# Nanobody substitutions against a Thermoprotei endonuclease

A lone tryptophan, set in a strand just after a run of lysine and arginine, is the most distinctive residue of this site. The target is an endonuclease from Thermoprotei, possibly just one domain of it, and the binder is a nanobody. Every structure and binding effect described here is computed, and none is measured.

Target sequence: MKEELTIKGEKILKRRRGWIIENEEIDLLIETEKYVYVIEVKLQPKHSHIGELLSKVDLVKKYFPEKDVKPILIGSLIGKEIVSYAVSKGVEVY

Starting nanobody: DVQLQESGGGLVQAGGSLRLSCAASGSFSSSDFGGWWRQAPGKEREFVARIDNTGRTYLADSVKGRFTISIDSAENTLALQMNRLKPEDTAVYYCFAIKRREYWGQGTQVTVSS

The two are predicted to dock like this:
Amino acid sequence: MKEELTIKGEKILKRRRGWIIENEEIDLLIETEKYVYVIEVKLQPKHSHIGELLSKVDLVKKYFPEKDVKPILIGSLIGKEIVSYAVSKGVEVY
Amino acid sequence: DVQLQESGGGLVQAGGSLRLSCAASGSFSSSDFGGWWRQAPGKEREFVARIDNTGRTYLADSVKGRFTISIDSAENTLALQMNRLKPEDTAVYYCFAIKRREYWGQGTQVTVSS
């Protein structure tokens, strides 16, 4: 009760896992006052996974038109080219 | 499966009010959130309102101050109170809910005459 969960210094209002929208599964969705983070975990992400994540962002925006919906990719074995591609598309990589 | 059914649409004069209801086969209180979209002829679907399972609401700027969204847990319905209606509000109104996946009703027509 005394500690609030945060992401990037923002209070987390809601965490949602396993949403399925138009047959696309969203691994983790974190809602804050201003943002909605769409988070995907891939061991070895490829260019196609970045495109899929961006498509999921578009689906989520339909339900949160007032918020900035931001993609986050989490992986273990991310090649430099994939990181550069993701960043160029506005995807935060960890 | 969750089944959703809208009711309460119809013809109303500008300035009038309507209350839409959305009945669900499952509980709205167990859903992550529910809401309303609308679609006018020849236009893309437009977000109207949502309410989450903690009671937080958001309404689109075009309807803020005129529409109110609520959940009636006794009736297990999602409601949209529409006041001071304008011809621009004419559309088919769809309720939706998301628990693990999205569910949509079939829509109810709202026509606002001038």

Numbering runs sequentially along each chain, with no antibody scheme, and CDR1 to CDR3 are the nanobody's variable loops. Every substitution is in the nanobody. Each trial modifies the best design so far, called the reference, and is judged against it. The first reference is the starting nanobody, which has no reliable predicted placement on the target.

## Trial 1: Asp32Gly and Phe96Gln

Asp32 in CDR1 loses its side chain, and aromatic Phe96 in CDR3 turns polar. Neither has a known partner. The result is a predicted loss, and the variant's placement is too uncertain to explain it.

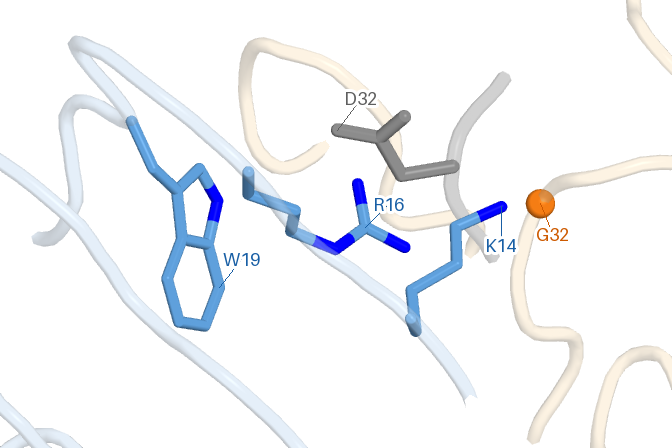
Asp32Gly near target Lys14, Arg16 and Trp19, with the old side chain gray, the new orange and the target blue, as in all close-ups. Throughout, dashed lines are the polar contacts of just the one model drawn; some don't hold up in repeat predictions, and the text doesn't count them.

## Trial 2: Arg50Val, Asn53Phe and Tyr58Arg

These CDR2 substitutions move a positive charge and add hydrophobic surface, replacing residues with no assignable contacts. The variant is inferior by the score. It also fails to settle on the target.

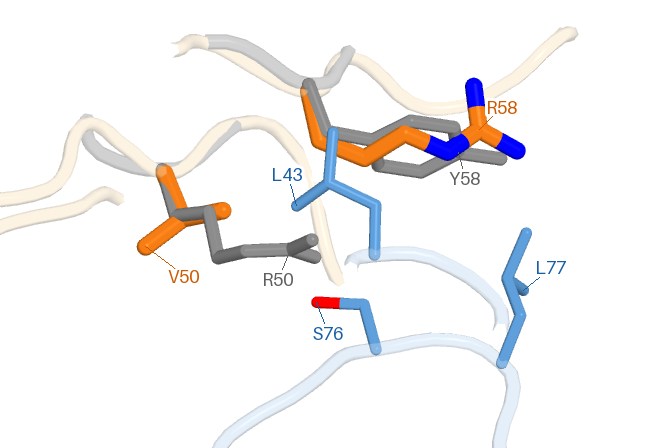
Arg50Val and Tyr58Arg, superimposed on the reference, near target Leu43, Ser76 and Leu77.

## Trial 3: Tyr58Gln, Ile98Tyr and Arg100Ser

CDR2 gives up an aromatic ring, while CDR3 gains one and sheds a charge. The old contacts are undefined. A predicted loss follows, with no dependable interface to interpret.

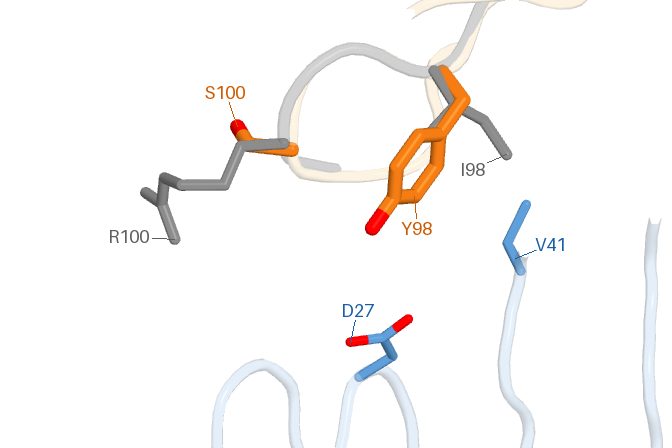
Ile98Tyr and Arg100Ser, superimposed on the reference, near target Asp27 and Val41.

## Trial 4: Arg50Trp and Arg100Tyr

Two arginines without established partners become aromatic. By the score, the pair is inferior. Large rings often anchor interfaces, but these find no convincing place.

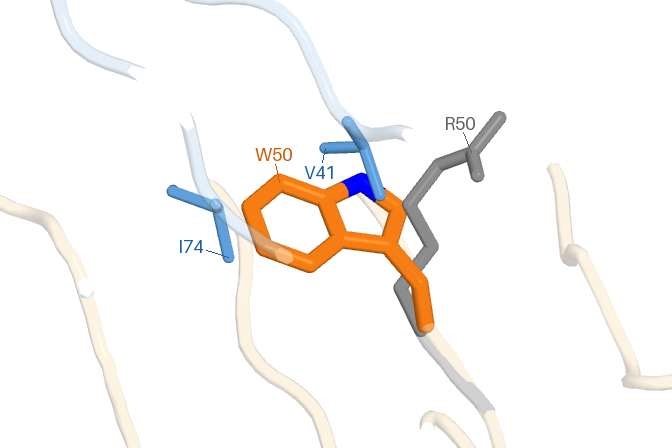
Arg50Trp, superimposed on the reference, near target Val41 and Ile74.

## Trial 5: Asp52Thr and Tyr58Asp

An acidic side chain leaves position 52 and appears at 58, neither having known contacts. This brings a predicted loss, and the binding geometry remains unresolved.

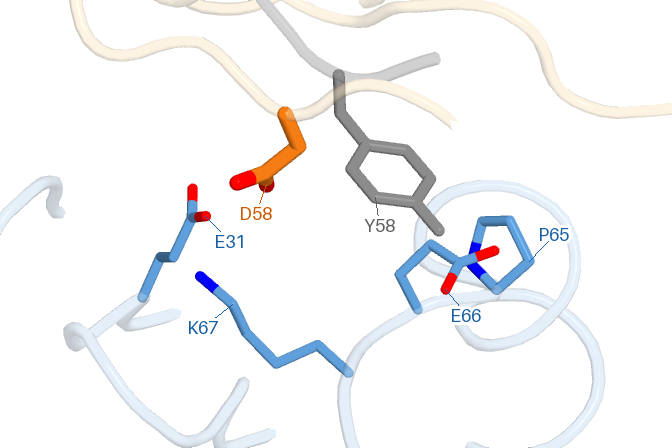
Tyr58Asp near target Glu31, Pro65, Glu66 and Lys67.

## Trial 6: Asp32Phe, Arg50Trp and Tyr58Lys

Rings replace charged residues at 32 and 50, and the reverse happens at 58. None of the originals has a defined partner. The combination is inferior by the score and yields no trustworthy complex, so the starting nanobody remains the reference.

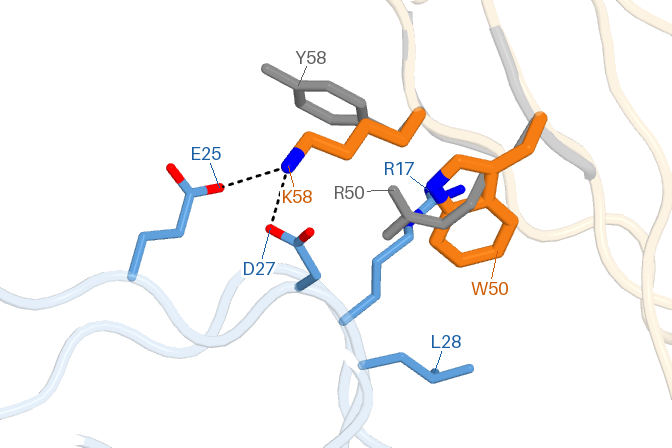
Arg50Trp and Tyr58Lys, superimposed on the reference, near target Arg17, Glu25, Asp27 and Leu28.

## Trial 7: Thr54Asp and Arg100Gly

CDR2 gains an acid and CDR3 loses a long basic side chain, at positions with no assignable contacts. The result is a large predicted gain, and both substitutions enter the reference.

A defined complex now appears. Asp54 forms a salt bridge, a pairing of opposite charges, with target Lys14. Gly100 hydrogen bonds backbone to backbone with target Ile20. Both substitutions make the nanobody less positive, which plausibly suits this basic stretch, and glycine may help the loop approach the strand. Their shares cannot be separated.

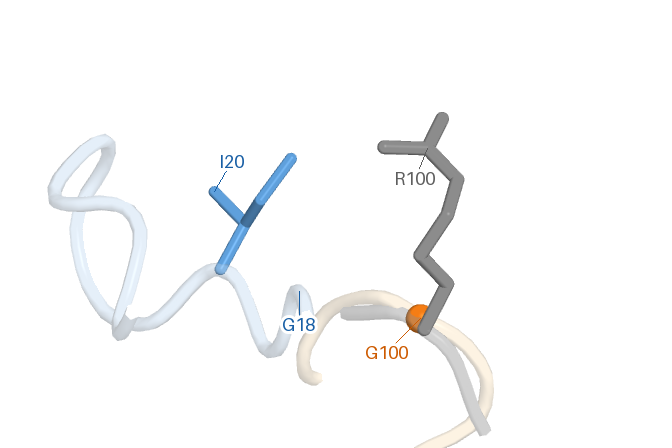
Arg100Gly near target Gly18 and Ile20.

## Trial 8: Arg50Ala and Asp52Trp

Arg50 forms a salt bridge with target Glu66, hydrogen bonds to the Tyr63 backbone and rests against Phe64, though it lies near the like-charged Lys67. Asp52 pairs with target Lys14 and Arg16, close to the acidic Glu31. Replacing both causes a large predicted loss. The complex becomes uncertain, suggesting that these attractions outweigh the nearby repulsions.

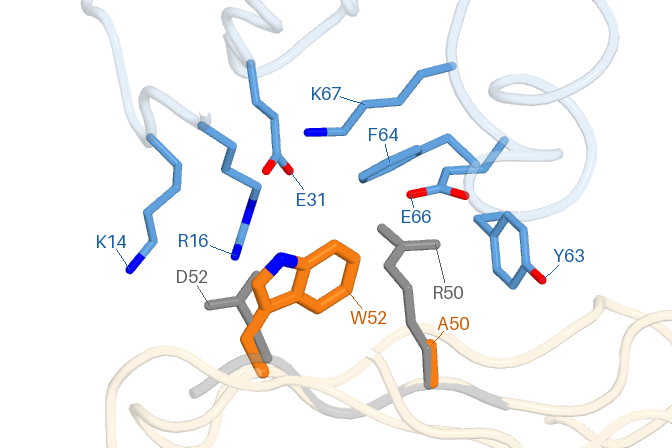
Arg50Ala and Asp52Trp, superimposed on the reference, near target Lys14, Arg16, Tyr63 and Glu66.

## Trial 9: Arg50Gly, Gly100Thr and Arg101Ser

Arg50 engages target Tyr63, Phe64 and Glu66, while Gly100 bonds to target Ile20 and Arg101 lies against it. The variant is far inferior by the score and has no stable placement. Disturbing both loops' footholds at once may be responsible.

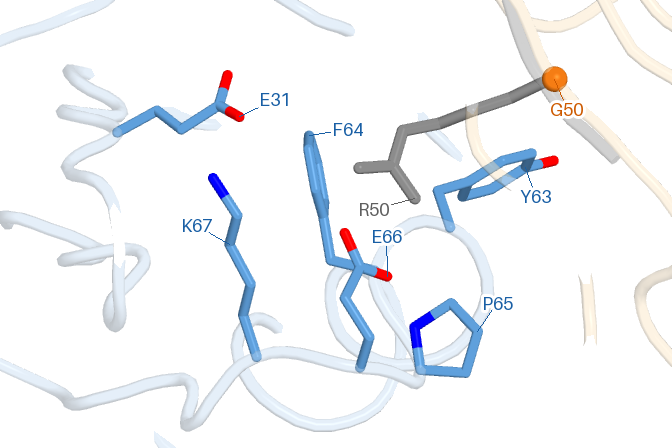
Arg50Gly, superimposed on the reference, near target Tyr63, Phe64 and Glu66.

## Trial 10: Phe33Tyr, Arg56Gln and Gly100Ile

Phe33 nestles against target Trp19, Tyr63 and Phe64. Arg56 pairs with target Glu31 amid several positive residues, and Gly100 bonds to target Ile20. A large predicted loss results, and the defined interface disappears. A hydroxyl in a hydrophobic patch, a missing salt bridge or a branched side chain beside the strand could each contribute.

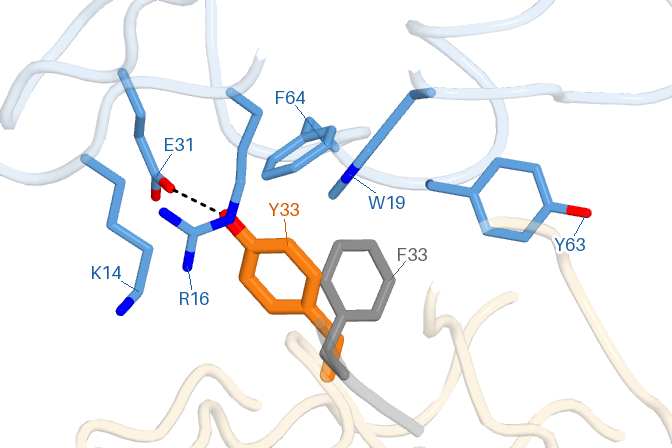
Phe33Tyr near target Trp19, Tyr63 and Phe64.

## Trial 11: Tyr58Phe and Gly100Glu

Tyr58 leans on target Glu66, and Gly100 holds its backbone bond to target Ile20. The pair is inferior by the score. Both contacts survive, so that bond does not require glycine. Elsewhere, nanobody Asp32 leaves target Trp19 for Arg16, and nanobody Trp104 reaches target Tyr63. The weakened hold on Trp19 may explain the loss.

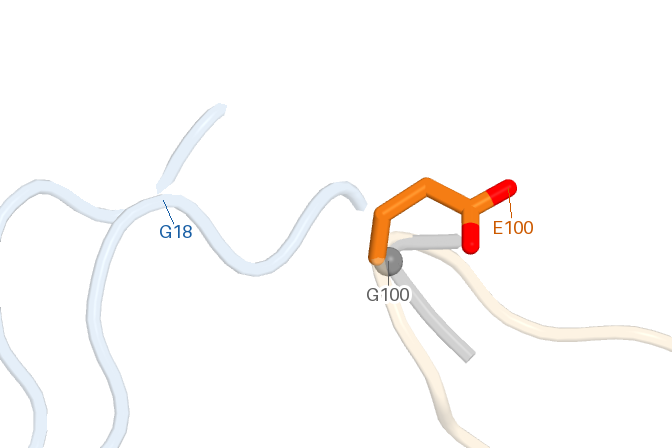
Gly100Glu near target Gly18.

## Trial 12: Phe33Met, Tyr58Val and Glu102Leu

Phe33 touches the target's aromatic cluster, and Tyr58 touches target Glu66. Glu102 contacts target Ile21 and hydrogen bonds to Ile20, Glu22 and Tyr63, but brings its charge close to that of Glu22. The set gives a predicted gain and is carried forward.

Leu102 keeps the backbone bond to Ile20 and fits against Ile21 and Tyr63. Trading repulsion for hydrophobic contact is a likely benefit, though it is not tested alone. Met33 retains Trp19 and Phe64, Val58 retains Glu66, and nanobody Trp37 meets Tyr63 as nanobody Ile98 leaves it.

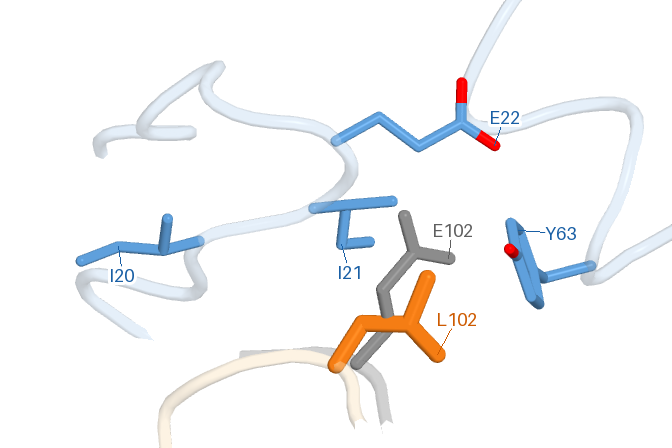
Glu102Leu near target Ile20, Ile21, Glu22 and Tyr63.

## Trial 13: Arg50Ile, Asp52Tyr and Arg101Ser

Arg50 still engages target Tyr63, Phe64 and Glu66, Asp52 pairs with target Arg16, and Arg101 covers target Ile20. By the score, the variant is far inferior. No reliable complex remains, which suggests that hydrophobic bulk cannot replace these charge pairs, although Arg101 may also matter.

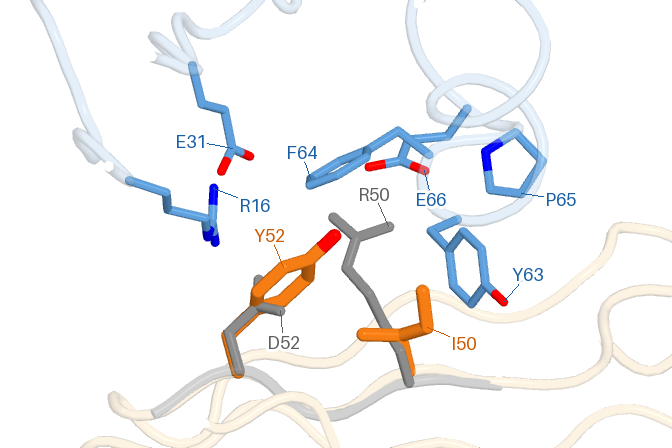
Arg50Ile and Asp52Tyr, superimposed on the reference, near target Arg16, Tyr63 and Glu66.

## Trial 14: Gly34Ala, Asn53Asp and Lys99Tyr

Asn53 hydrogen bonds to target Lys14, while Gly34 and Lys99 make no lasting target contact. The outcome is a predicted gain, and all three join the reference.

Asp53, similar in shape to asparagine but charged, forms salt bridges with Lys14 and Arg16. Nanobody Asp32 also gains a salt bridge and a backbone hydrogen bond with Arg16. Better charge matching is the likeliest explanation, although Ala34 and Tyr99, still without steady contacts, could help indirectly.

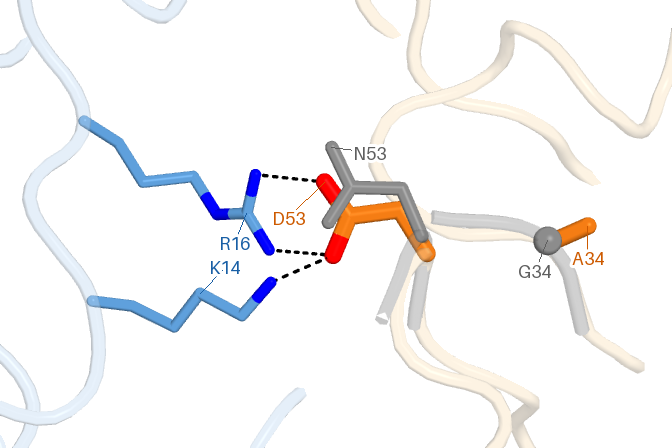
Asn53Asp and Gly34Ala near target Lys14 and Arg16.

## Trial 15: Phe28Leu, Ser29Leu and Ser31Ala

None of these CDR1 residues touches the target consistently. The prediction is essentially unchanged, and the reference stands. The replacements also stay clear of the target, and added packing between nanobody Asp32 and target Arg16 brings no evident benefit.

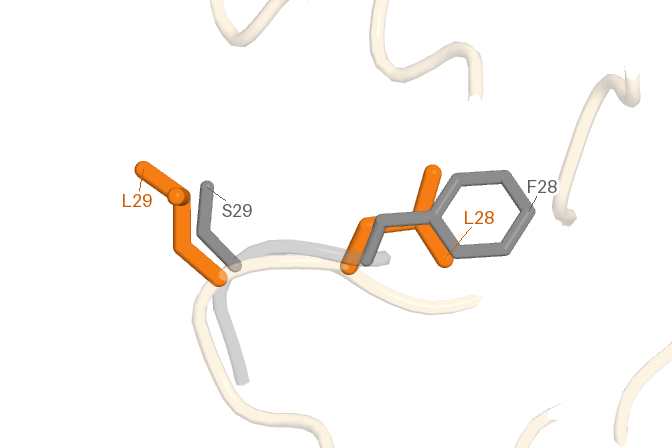
Phe28Leu and Ser29Leu, with no target residue near enough to draw.

## Trial 16: Asp32Trp, Asp54Trp and Leu102Phe

Asp32 engages target Arg16 and Trp19, and Asp54 pairs with target Lys14. Leu102 bonds to target Ile20 and contacts Ile21 and Tyr63. Enlarging all three produces a predicted loss.

Trp32 only grazes Trp19, and Trp54 touches Lys14 without a salt bridge. Phe102 lies against Ile21, Glu22 and Tyr63, but both it and Gly100 lose their backbone bonds to Ile20. The added bulk seems a poor exchange for these polar interactions.

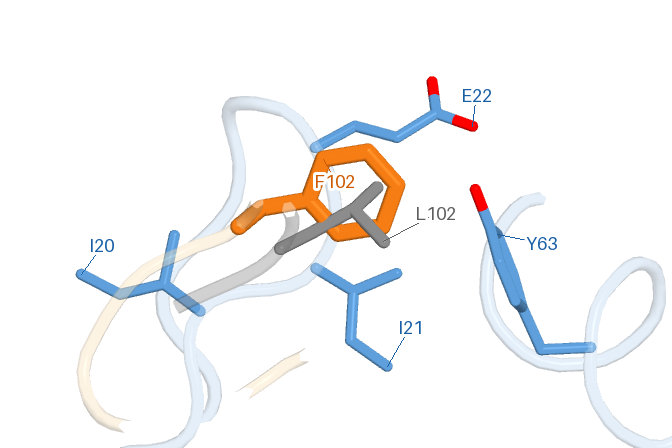
Leu102Phe near target Ile20, Ile21, Glu22 and Tyr63.

## Trial 17: Asp53Glu, Arg56Pro and Arg101His

Asp53 bridges target Lys14 and Arg16, Arg56 pairs with target Glu31, and Arg101 lies on target Ile20. This variant is inferior by the score.

The longer Glu53 keeps only Arg16, Pro56 makes no steady contact, and His101 stays on Ile20. Nanobody Asp52 picks up Lys14, but nanobody Asp32 loses its backbone bond to Arg16. The thinner polar network probably accounts for the loss.

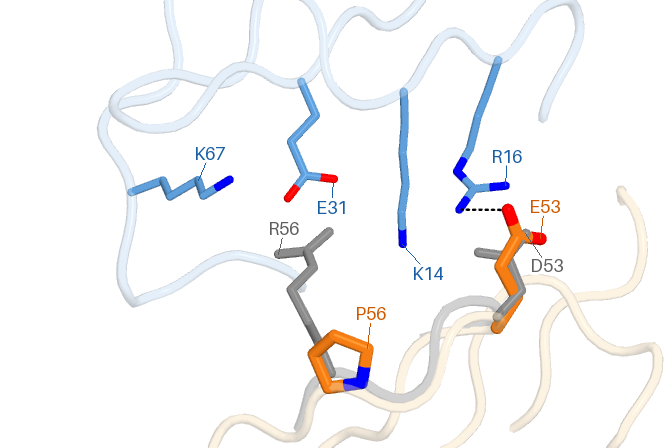
Asp53Glu and Arg56Pro near target Lys14, Arg16, Glu31 and Lys67.

## The resulting design

The best design comes from trial 14 and carries Phe33Met, Gly34Ala, Asn53Asp, Thr54Asp, Tyr58Val, Lys99Tyr, Arg100Gly and Glu102Leu. It is far superior to the start by the score, although its predicted interface is only moderately certain.

Final nanobody: DVQLQESGGGLVQAGGSLRLSCAASGSFSSSDMAGWWRQAPGKEREFVARIDDDGRTVLADSVKGRFTISIDSAENTLALQMNRLKPEDTAVYYCFAIYGRLYWGQGTQVTVSS

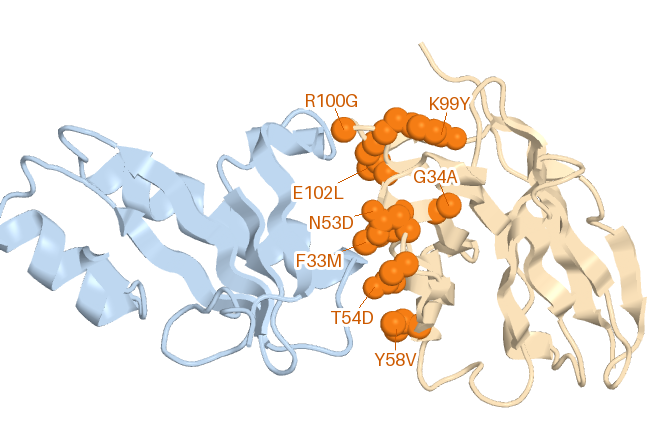
The final complex, with the target pale blue, the nanobody pale orange and substituted side chains as orange spheres.

## What this target wants

The predictions favor short acidic side chains at nanobody positions 32, 53 and 54, facing target Lys14 and Arg16. They also favor keeping Arg50 for target Glu66 and the Tyr63 backbone, and Arg56 for target Glu31. Asp52 has no steady salt bridge in the final model, but every variant replacing it fares worse.

The modelled hydrophobic core joins nanobody Met33 and Ile98 to target Trp19, and nanobody Trp37, Phe47, Phe96 and Leu102 to target Tyr63. Along the strand, the predictions favor glycine at 100 and leucine at 102, both bonding through their backbones to target Ile20.

The predictions disfavor trading the charge pairs for aromatic bulk, crowding that strand, or placing an acid beside target Glu22. Because substitutions always come in groups here, each single-residue preference remains an inference.